Mutational analysis of a nanobody against adenosylcobinamide kinase

The target is adenosylcobinamide kinase from Bacillaceae, possibly a single domain of it.

Target sequence: MARIIFISGGVRSGKSRLAEKLAIDRAYYHGKHLHYIATAQPSDKEMMLRIQHHQKQRQESGKKWMTWEQPRKVHQLATHFSSNDIILLDCLTTLLNNEFFYENRWSDYEFQQQIYANLVQGIKELSSKVDTLILVSNEIFHDVISDEPLVLVYGKMLGRLHQKIVKLADEAYLVDAGCLIQMKGGEEYERLNGRWNRL

Starting nanobody, numbered sequentially rather than by an antibody scheme: QLQLVESGGGLVQPGGSLRLSCEASGFIDNIIFTYWYRQAPGKQRELVAFIVGNGKINYADSVKGRFTISRDNAKNTVYLQMNSLRPEDTAIYYCVTLQFIETGRALYWGKGTPVTVSS

The predicted pose of the binder on its target:
């Protein structure tokens, strides 16, 4: 059965590096092929250089990654994958931005619902094709207090998406200070590993 | 932390032009969007234009074709070029930026720059 793993954390928490390590470890132990879906859009020279820098770092890791540049409509990639594949999607936050702000309809409630539904369905479709789908996103520890409509709408969309992804995920992790903290899967973990005190 | 400084407001005749600047300093990575609001005395705030971190640009209908938002990443500055100004454009203009940070999201406001359009 396909697995969904959700990894969240703050900016500069190290979540992308830890997600890459998790993907590599699972691919090694299960004999699977690594795929990286980049959702960043090359919108200027500075963004292009950052994208190229991350690509170079992955190539220098000594692991064979297939990289897919897909800013929107990630479900369209589903036909390229099979149960022999592990996907690392980096990142869900950028994917939402790309989809939600593609048109000037951010304030339209029906548009909001359609974007949400399409994103959720696309994640389900990708996960149904592969061994493991790893989703990286930015964590919301504290939110701003704001009456600005754009901020409120965006915040609600991101929060709703994260809540849904956690419900769909088999495992969920928070990255804090460079460490993975398991937030979901504890019942299965305790059953499989016997009795012990968990902190 | 990110700080915003606005400039370029002033008094201008109808049909004239102004260019507002919003210069960001500090940690400027992972910006979700930057936008301009305006507020005339006694009226509600109105979203004027925004630019998303990926470069996508959006305008309110009331300013389409007259205003242009742009970004210069080398100067960490977002501009609002306002052409064909009308008395209805008279307001205090605020630059606002939403950013992901290590502890979540943060909202940063400029002080506002007044624009007056009158003959």
């Amino acid at each position: 059965m396909a697995r969904i793993i959700f990894i969240s954390g703050g900016v500069r928490s190290g979540k992308s590096r830890l997600a890459e390590k998790l993907a590599i470890d699972r691919a090694y132990y299960h004999g699977k092929h690594l795929h990286y879906i980049a959702t960043a859009q090359p919108s200027d020279k500075e963004m292009m250089l950052r994208i190229q820098h991350h690509q170079k770092q992955r190539q220098e890791s000594g692991k064979k990654w297939m990289t897919w540049e897909q800013p929107r409509k990630v479900h369209q990639l589903a036909t390229h994958f099979s149960s022999n594949d592990i996907i690392l999607l980096d990142c869900l936050t950028t994917l939402l931005n790309n989809e939600f702000f593609y048109e000037n309809r951010w304030s339209d409630y029906e548009f909001q619902q359609q974007i949400y539904a399409n994103l959720v369905q696309g994640i389900k479709e990708l996960s149904s094709k592969v061994d493991t789908l790893i989703l990286v996103s930015n964590e919301i520890f504290h939110d701003v207090i704001s009456d600005e409509p754009l901020v409120l709408v965006y915040g609600k969309m991101l929060g709703r998406l994260h809540q849904k992804i956690v419900k769909l995920a088999d495992e969920a992790y928070l990255v804090d200070a460079g460490c993975l903290i398991q937030m979901k899967g504890g019942e299965e973990y305790e059953r499989l590993n016997g009795r012990w005190n968990r902190l | 932390q990110l700080q915003l400084v606005e400039s370029g407001g002033g008094l201008v005749q109808p049909g004239g032009s102004l260019r507002l600047s919003c210069e960001a300093s500090g940690f400027i990575d992972n910006i979700i969007f930057t936008y301009w609001y305006r507020q005339a005395p006694g009226k509600q705030r109105e979203l004027v234009a925004f630019i998303v971190g990926n470069g996508k640009i959006n305008y309110a209908d009331s300013v389409k074709g007259r205003f242009t938002i742009s970004r210069d990443n080398a100067k960490n500055t977002v501009y609002l070029q306002m052409n064909s100004l009308r008395p209805e454009d008279t307001a205090i203009y605020y630059c606002v930026t939403l950013q992901f940070i290590e502890t979540g999201r943060a909202l940063y406001w400029g002080k506002g720059t007044p624009v007056t359009v009158s003959s």

All structures and binding outcomes here are predictions from a modelled interface, not measurements.

(1) As long as G53→S is included in CDR2, the binder is predicted to underperform the parent sequence, here the starting nanobody. G53 only grazes target S43, and the serine variant cannot be placed reliably on the target, so the contacts do not explain the loss. Glycine is retained.

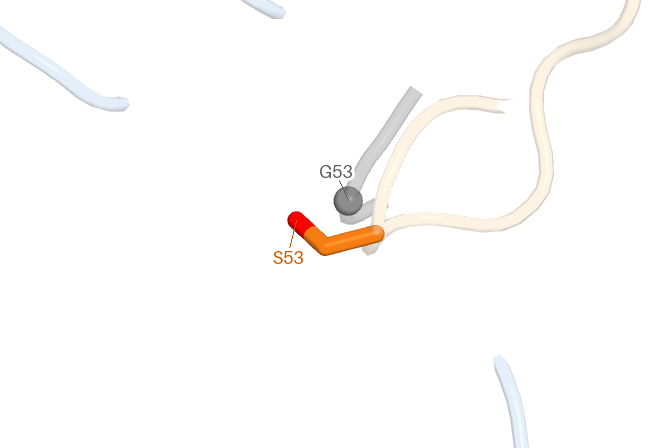
G53→S laid onto the parent's pose, with the old side chain gray and the new one orange; target residues, blue in the close-ups, are too distant to be drawn here. Dashes in these pictures mark polar contacts in a single prediction; only those that persist from model to model count as bonds in the text.

(2) Following I32→M in CDR1, the nanobody is expected to bind more weakly than the parent sequence. I32 rests against target Y154, a helical residue, whereas the methionine variant has no dependable binding geometry. A compact, branched side chain may suit this ring better than a longer, flexible one. I32 stays.

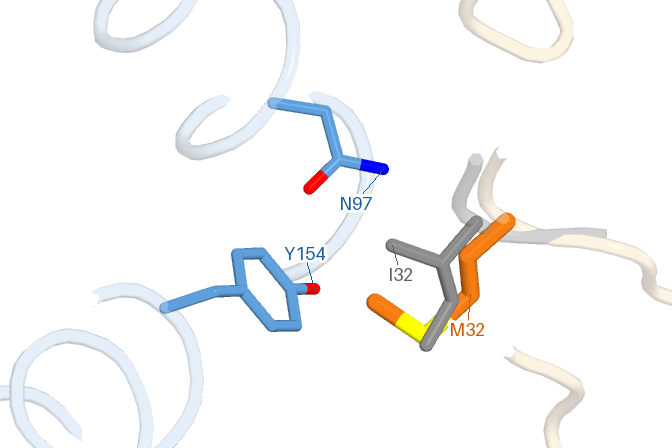
I32→M overlaid on the parent's pose, with target N97 and Y154.

(3) For F33→V in CDR1, the predicted outcome is looser binding than that of the parent sequence. F33 lies against a hydrophobic patch formed by target F101, L150, V151 and Y154. With valine the placement of the binder becomes uncertain, plausibly because so short a side chain cannot span the patch. The mutation is discarded.

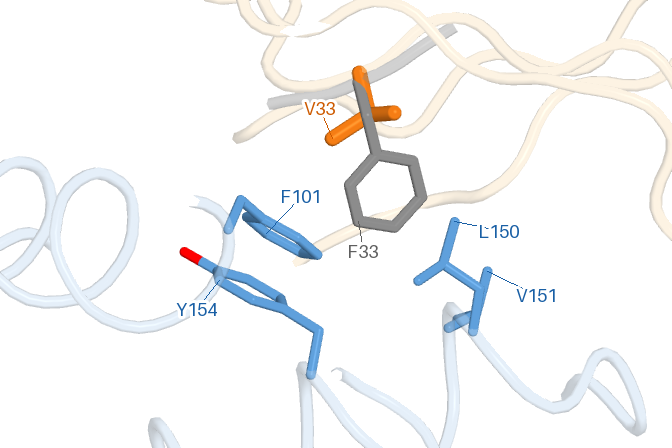
F33→V overlaid on the parent's pose, with target F101, L150, V151 and Y154.

(4) With G53→S in CDR2 and F100→H in CDR3 both included, the nanobody is predicted to outbind the parent sequence. S53 forms a backbone hydrogen bond with target S43, while binder N54 loses its own bond to that residue. H100 keeps the phenylalanine's contacts with target T93 and N138 but gives up L158, and binder I101 gains a main-chain hydrogen bond with target V11. A polar imidazole may suit the threonine and asparagine better than a phenyl ring does. Since G53→S alone is unfavorable, histidine is the likelier source of the gain, although the mutations may depend on each other. Both enter the parent sequence.

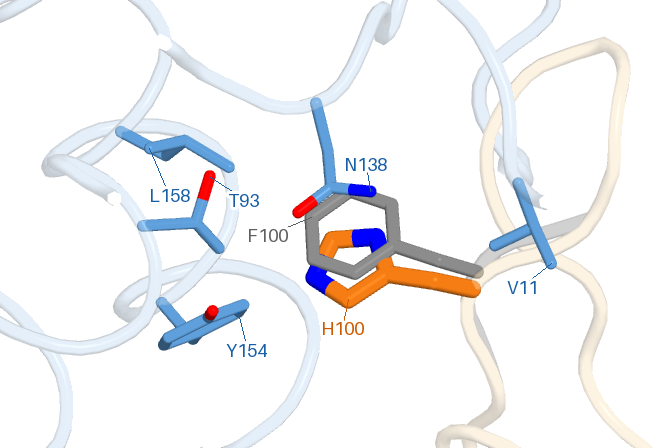
F100→H with target V11, T93, N138, Y154 and L158.

(5) Following T103→R in CDR3, modelled binding is stronger than in the parent sequence. T103 lies against target H142 and shares a main-chain hydrogen bond with it. Arginine instead forms a salt bridge with D176 on a target strand, and binder G104 gains a backbone hydrogen bond to target E139. Reaching this carboxylate with a long, cationic side chain probably outweighs the bond surrendered. R103 is carried forward.

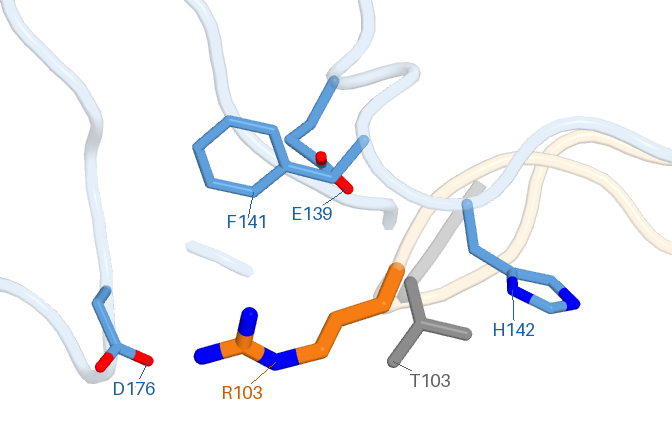
T103→R with target E139, F141, H142 and D176.

(6) The candidate bearing L98→V in CDR3 is computed to be a looser binder than the parent sequence. L98 contacts target Y154, but valine, one carbon shorter, loses that ring and only brushes target V151. Hydrophobic character appears insufficient here without the necessary reach. Leucine is kept.

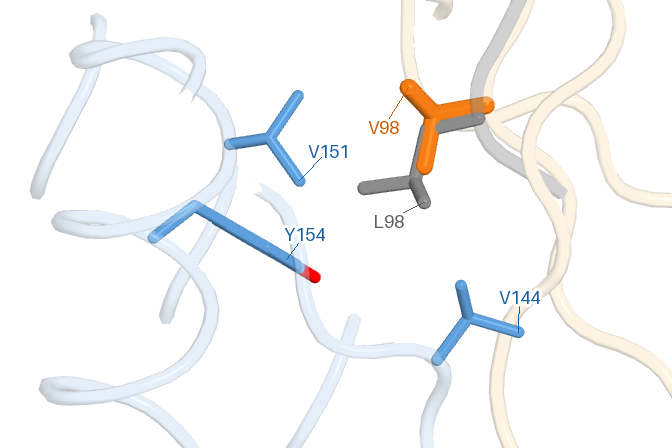
L98→V with target V144, V151 and Y154.

(7) As long as it carries the CDR3 reversion H100→F, the binder is predicted to fall far below the parent sequence. H100 sits against target T93 and N138, and restoring phenylalanine leaves no reliable model of the complex. Because binder S53 is unchanged, this candidate isolates the value of histidine in the present background and supports a preference for a smaller, more polar ring. H100 remains.

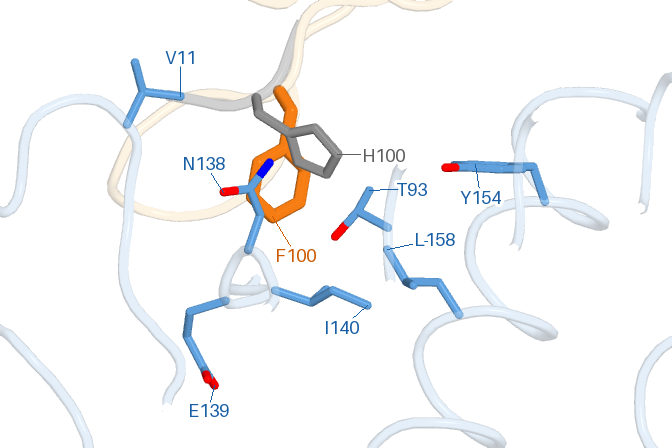
H100→F with target V11, T93, N138, E139, I140, Y154 and L158.

(8) Following G104→R in CDR3, the nanobody is expected to bind more weakly than the parent sequence. G104 hydrogen-bonds through its backbone to target E139, and arginine exchanges this for contact with target H142. The effects spread: binder F27 loses its contact with target V11, binder I101 its main-chain bond to V11, and binder H100 its contact with target T93. New packing of H100 against target V11, and of binder R103 against target D176, evidently does not compensate. A side chain here may force the loop to shift, and glycine is retained.

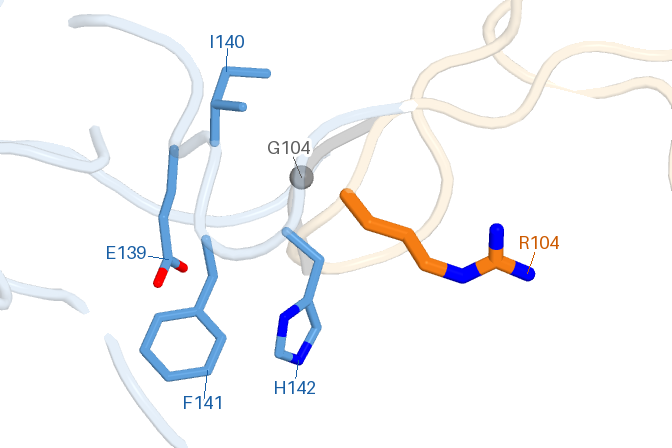
G104→R with target E139, I140, F141 and H142.

(9) For F33→I in CDR1, the prediction is a far looser binder than the parent sequence. The phenyl ring covers target F101, L150, V151 and Y154, whereas the isoleucine variant cannot be positioned with confidence. Together with the valine result, this suggests that the patch needs a broad aromatic surface that β-branched aliphatic residues cannot supply. F33 stays.

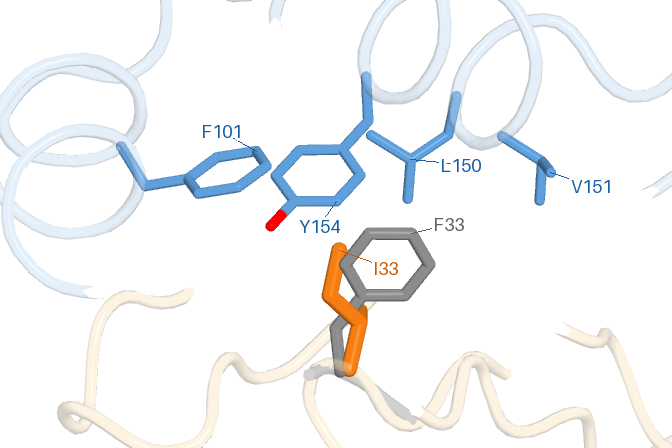
F33→I overlaid on the parent's pose, with target F101, L150, V151 and Y154.

(10) With N30→G included in CDR1, the nanobody is predicted to outbind the parent sequence. N30 rests against target V11, which glycine scarcely reaches, and no new interaction appears, so the contacts do not account for the gain. Glycine may relieve crowding or permit a more favorable loop conformation. G30 joins the parent sequence.

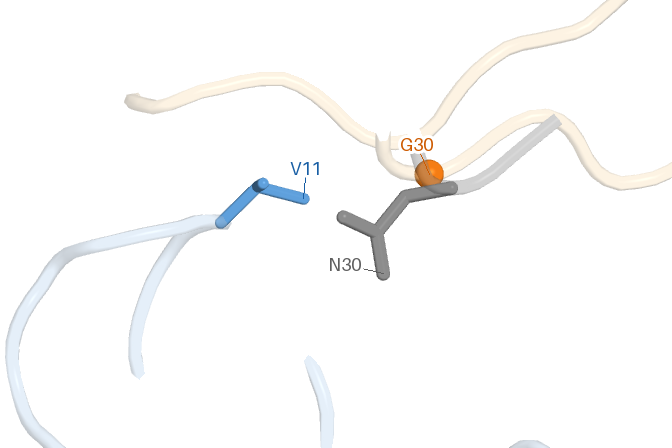
N30→G with target V11.

(11) Following N58→F in CDR2, the nanobody is expected to bind about as strongly as before. N58 touches target N104 and hydrogen-bonds to it. Phenylalanine forfeits the bond but spreads across target F101, E103 and N104, while binder K56 loses contact with F101. The gains and losses seem to cancel, and the parent sequence keeps N58.

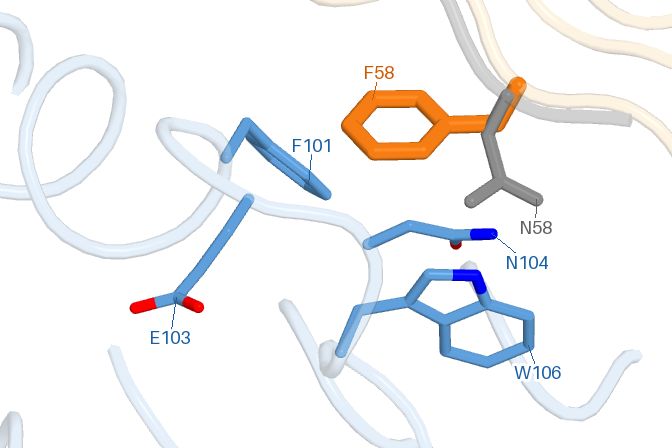
N58→F with target F101, E103, N104 and W106.

(12) The candidate bearing D29→I in CDR1 is computed to bind far more loosely than the parent sequence. In the parent, D29 forms salt bridges with target R12 and R50. Isoleucine offers these arginines no countercharge, and the variant has no well-defined bound arrangement. Loss of charge pairing is the probable cause, and aspartate is kept.

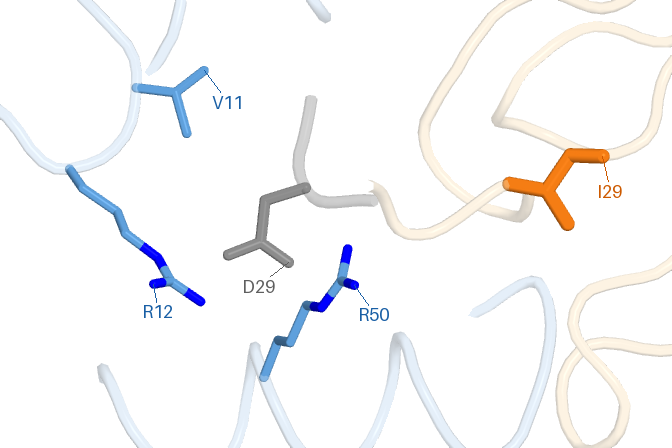
D29→I overlaid on the parent's pose, with target V11, R12 and R50.

(13) As long as G104→H is included in CDR3, the binder is predicted to underperform the parent sequence by a wide margin. The glycine backbone hydrogen-bonds to target E139, while the histidine complex is too uncertain for contacts to be assigned. Arginine and histidine differ considerably yet both fare worse, which points to a need for glycine's small size or backbone freedom. G104 remains.

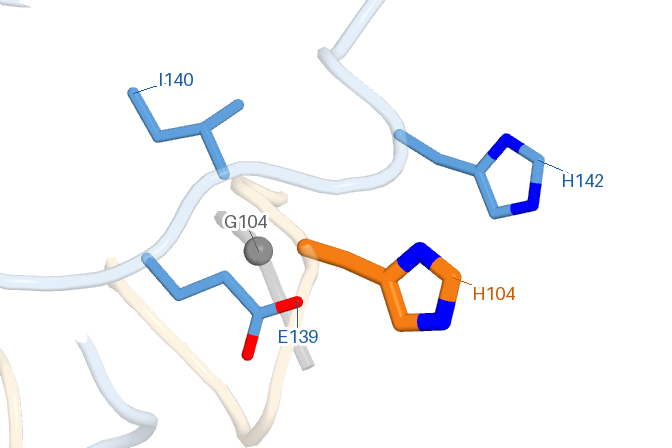
G104→H with target E139, I140 and H142.

(14) Following H100→F, now in a parent sequence containing G30, predicted binding is much weaker. Histidine again lies against target T93 and N138, and the phenylalanine variant again lacks a trustworthy placement. The preference for histidine thus survives the change in CDR1, and H100 is retained.

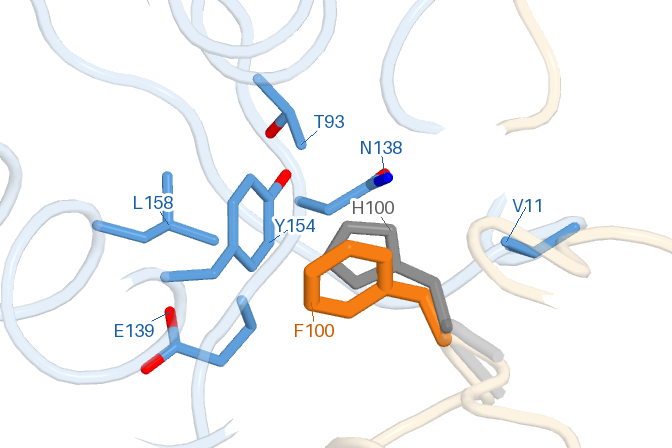
H100→F with target V11, T93, N138, E139, Y154 and L158.

(15) For G30→L in CDR1, the modelled outcome is far looser binding than that of the parent sequence. Where glycine only skims target V11, leucine contacts V11, E46 and R50. Binder N54 also gains a backbone hydrogen bond to target S43, and binder R105 a main-chain bond with target V144. These added contacts do not explain the loss, although a bulky nonpolar group may be costly beside charged residues. The order of glycine, then asparagine, then leucine is consistent with a preference for minimal bulk. G30 stays.

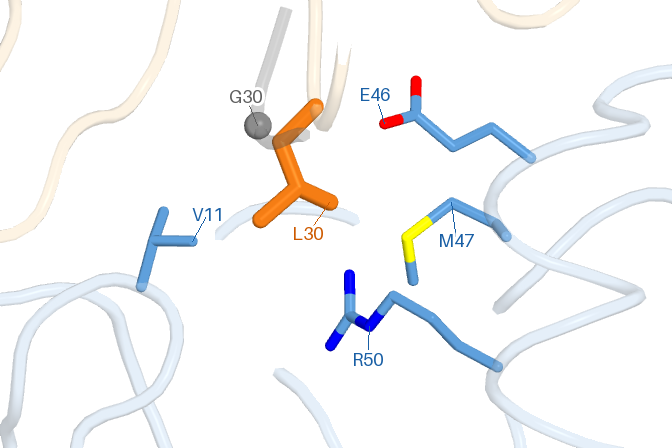
G30→L with target V11, E46, M47 and R50.

(16) With F33→M in CDR1 and F50→I in CDR2 both included, the binder is expected to fall far short of the parent sequence. F33 contacts target F101, L150, V151 and Y154, and binder F50 covers an overlapping surface of target F101, W106 and L150. The double mutant yields no dependable geometry, probably because this hydrophobic region loses much of its aromatic cover. The share of each mutation cannot be separated, and neither is kept.

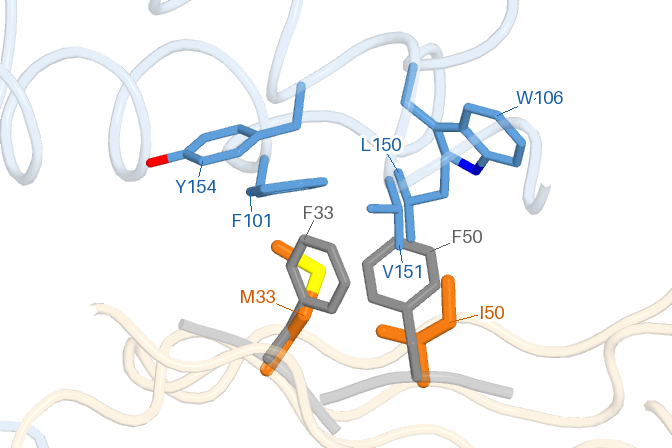
F33→M and F50→I with target F101, W106, L150, V151 and Y154.

(17) Following R105→M in CDR3, the nanobody is predicted to bind more strongly than the parent sequence. R105 forms a salt bridge with target D143, whereas methionine settles against the target loop residues I140 and V144. Elsewhere, binder N73 gains contact with target E46, while binder R103 and W109 lose contact with target H142 and E148, respectively. Surface salt bridges often contribute little because water competes for both charges, so covering these nonpolar residues may be worth more. M105 is carried forward.

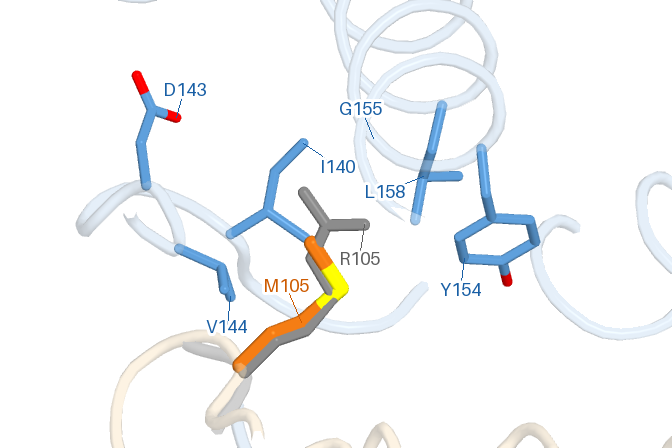
R105→M with target I140, D143, V144, Y154, G155 and L158.

The best design overall is candidate 17, which combines N30→G, G53→S, F100→H, T103→R and R105→M. It is predicted to bind far better than the starting nanobody, and its interface is modelled with confidence.

Final sequence: QLQLVESGGGLVQPGGSLRLSCEASGFIDGIIFTYWYRQAPGKQRELVAFIVSNGKINYADSVKGRFTISRDNAKNTVYLQMNSLRPEDTAIYYCVTLQHIERGMALYWGKGTPVTVSS

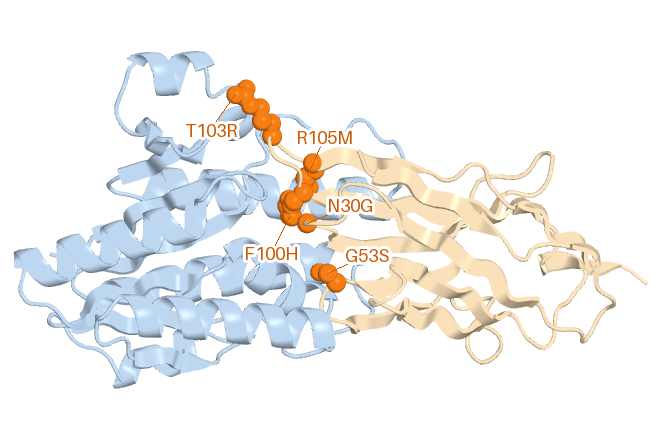
The whole final complex, with the target pale blue, the binder pale orange and the side chains that differ from the start as orange spheres.

The predictions favor a binder that covers the target's hydrophobic surface at F101, W106, L150, V151 and Y154 with large nonpolar side chains. The evidence is clearest for an aromatic ring at binder position 33, supported by isoleucine at 32 and leucine at 98. Binder F50 lies on the same surface, although its contribution is not tested alone. Around this core, the models favor an acid at binder position 29 facing target R12, and arginine at 103 reaching target D176. In CDR3 they also prefer histidine at 100 beside target T93 and N138, and methionine at 105 against target I140 and V144, even at the cost of a salt bridge. Glycine is the preferred residue among those tried at binder positions 30 and 104, position 58 accepts either asparagine or phenylalanine, and S53 has no demonstrated benefit of its own.

On these predictions, the changes to avoid in the binder are aliphatic replacements at 33, methionine at 32, a shorter side chain at 98, loss of the charge at 29, phenylalanine at 100, and added bulk at 30 or 104, even where that bulk creates new contacts.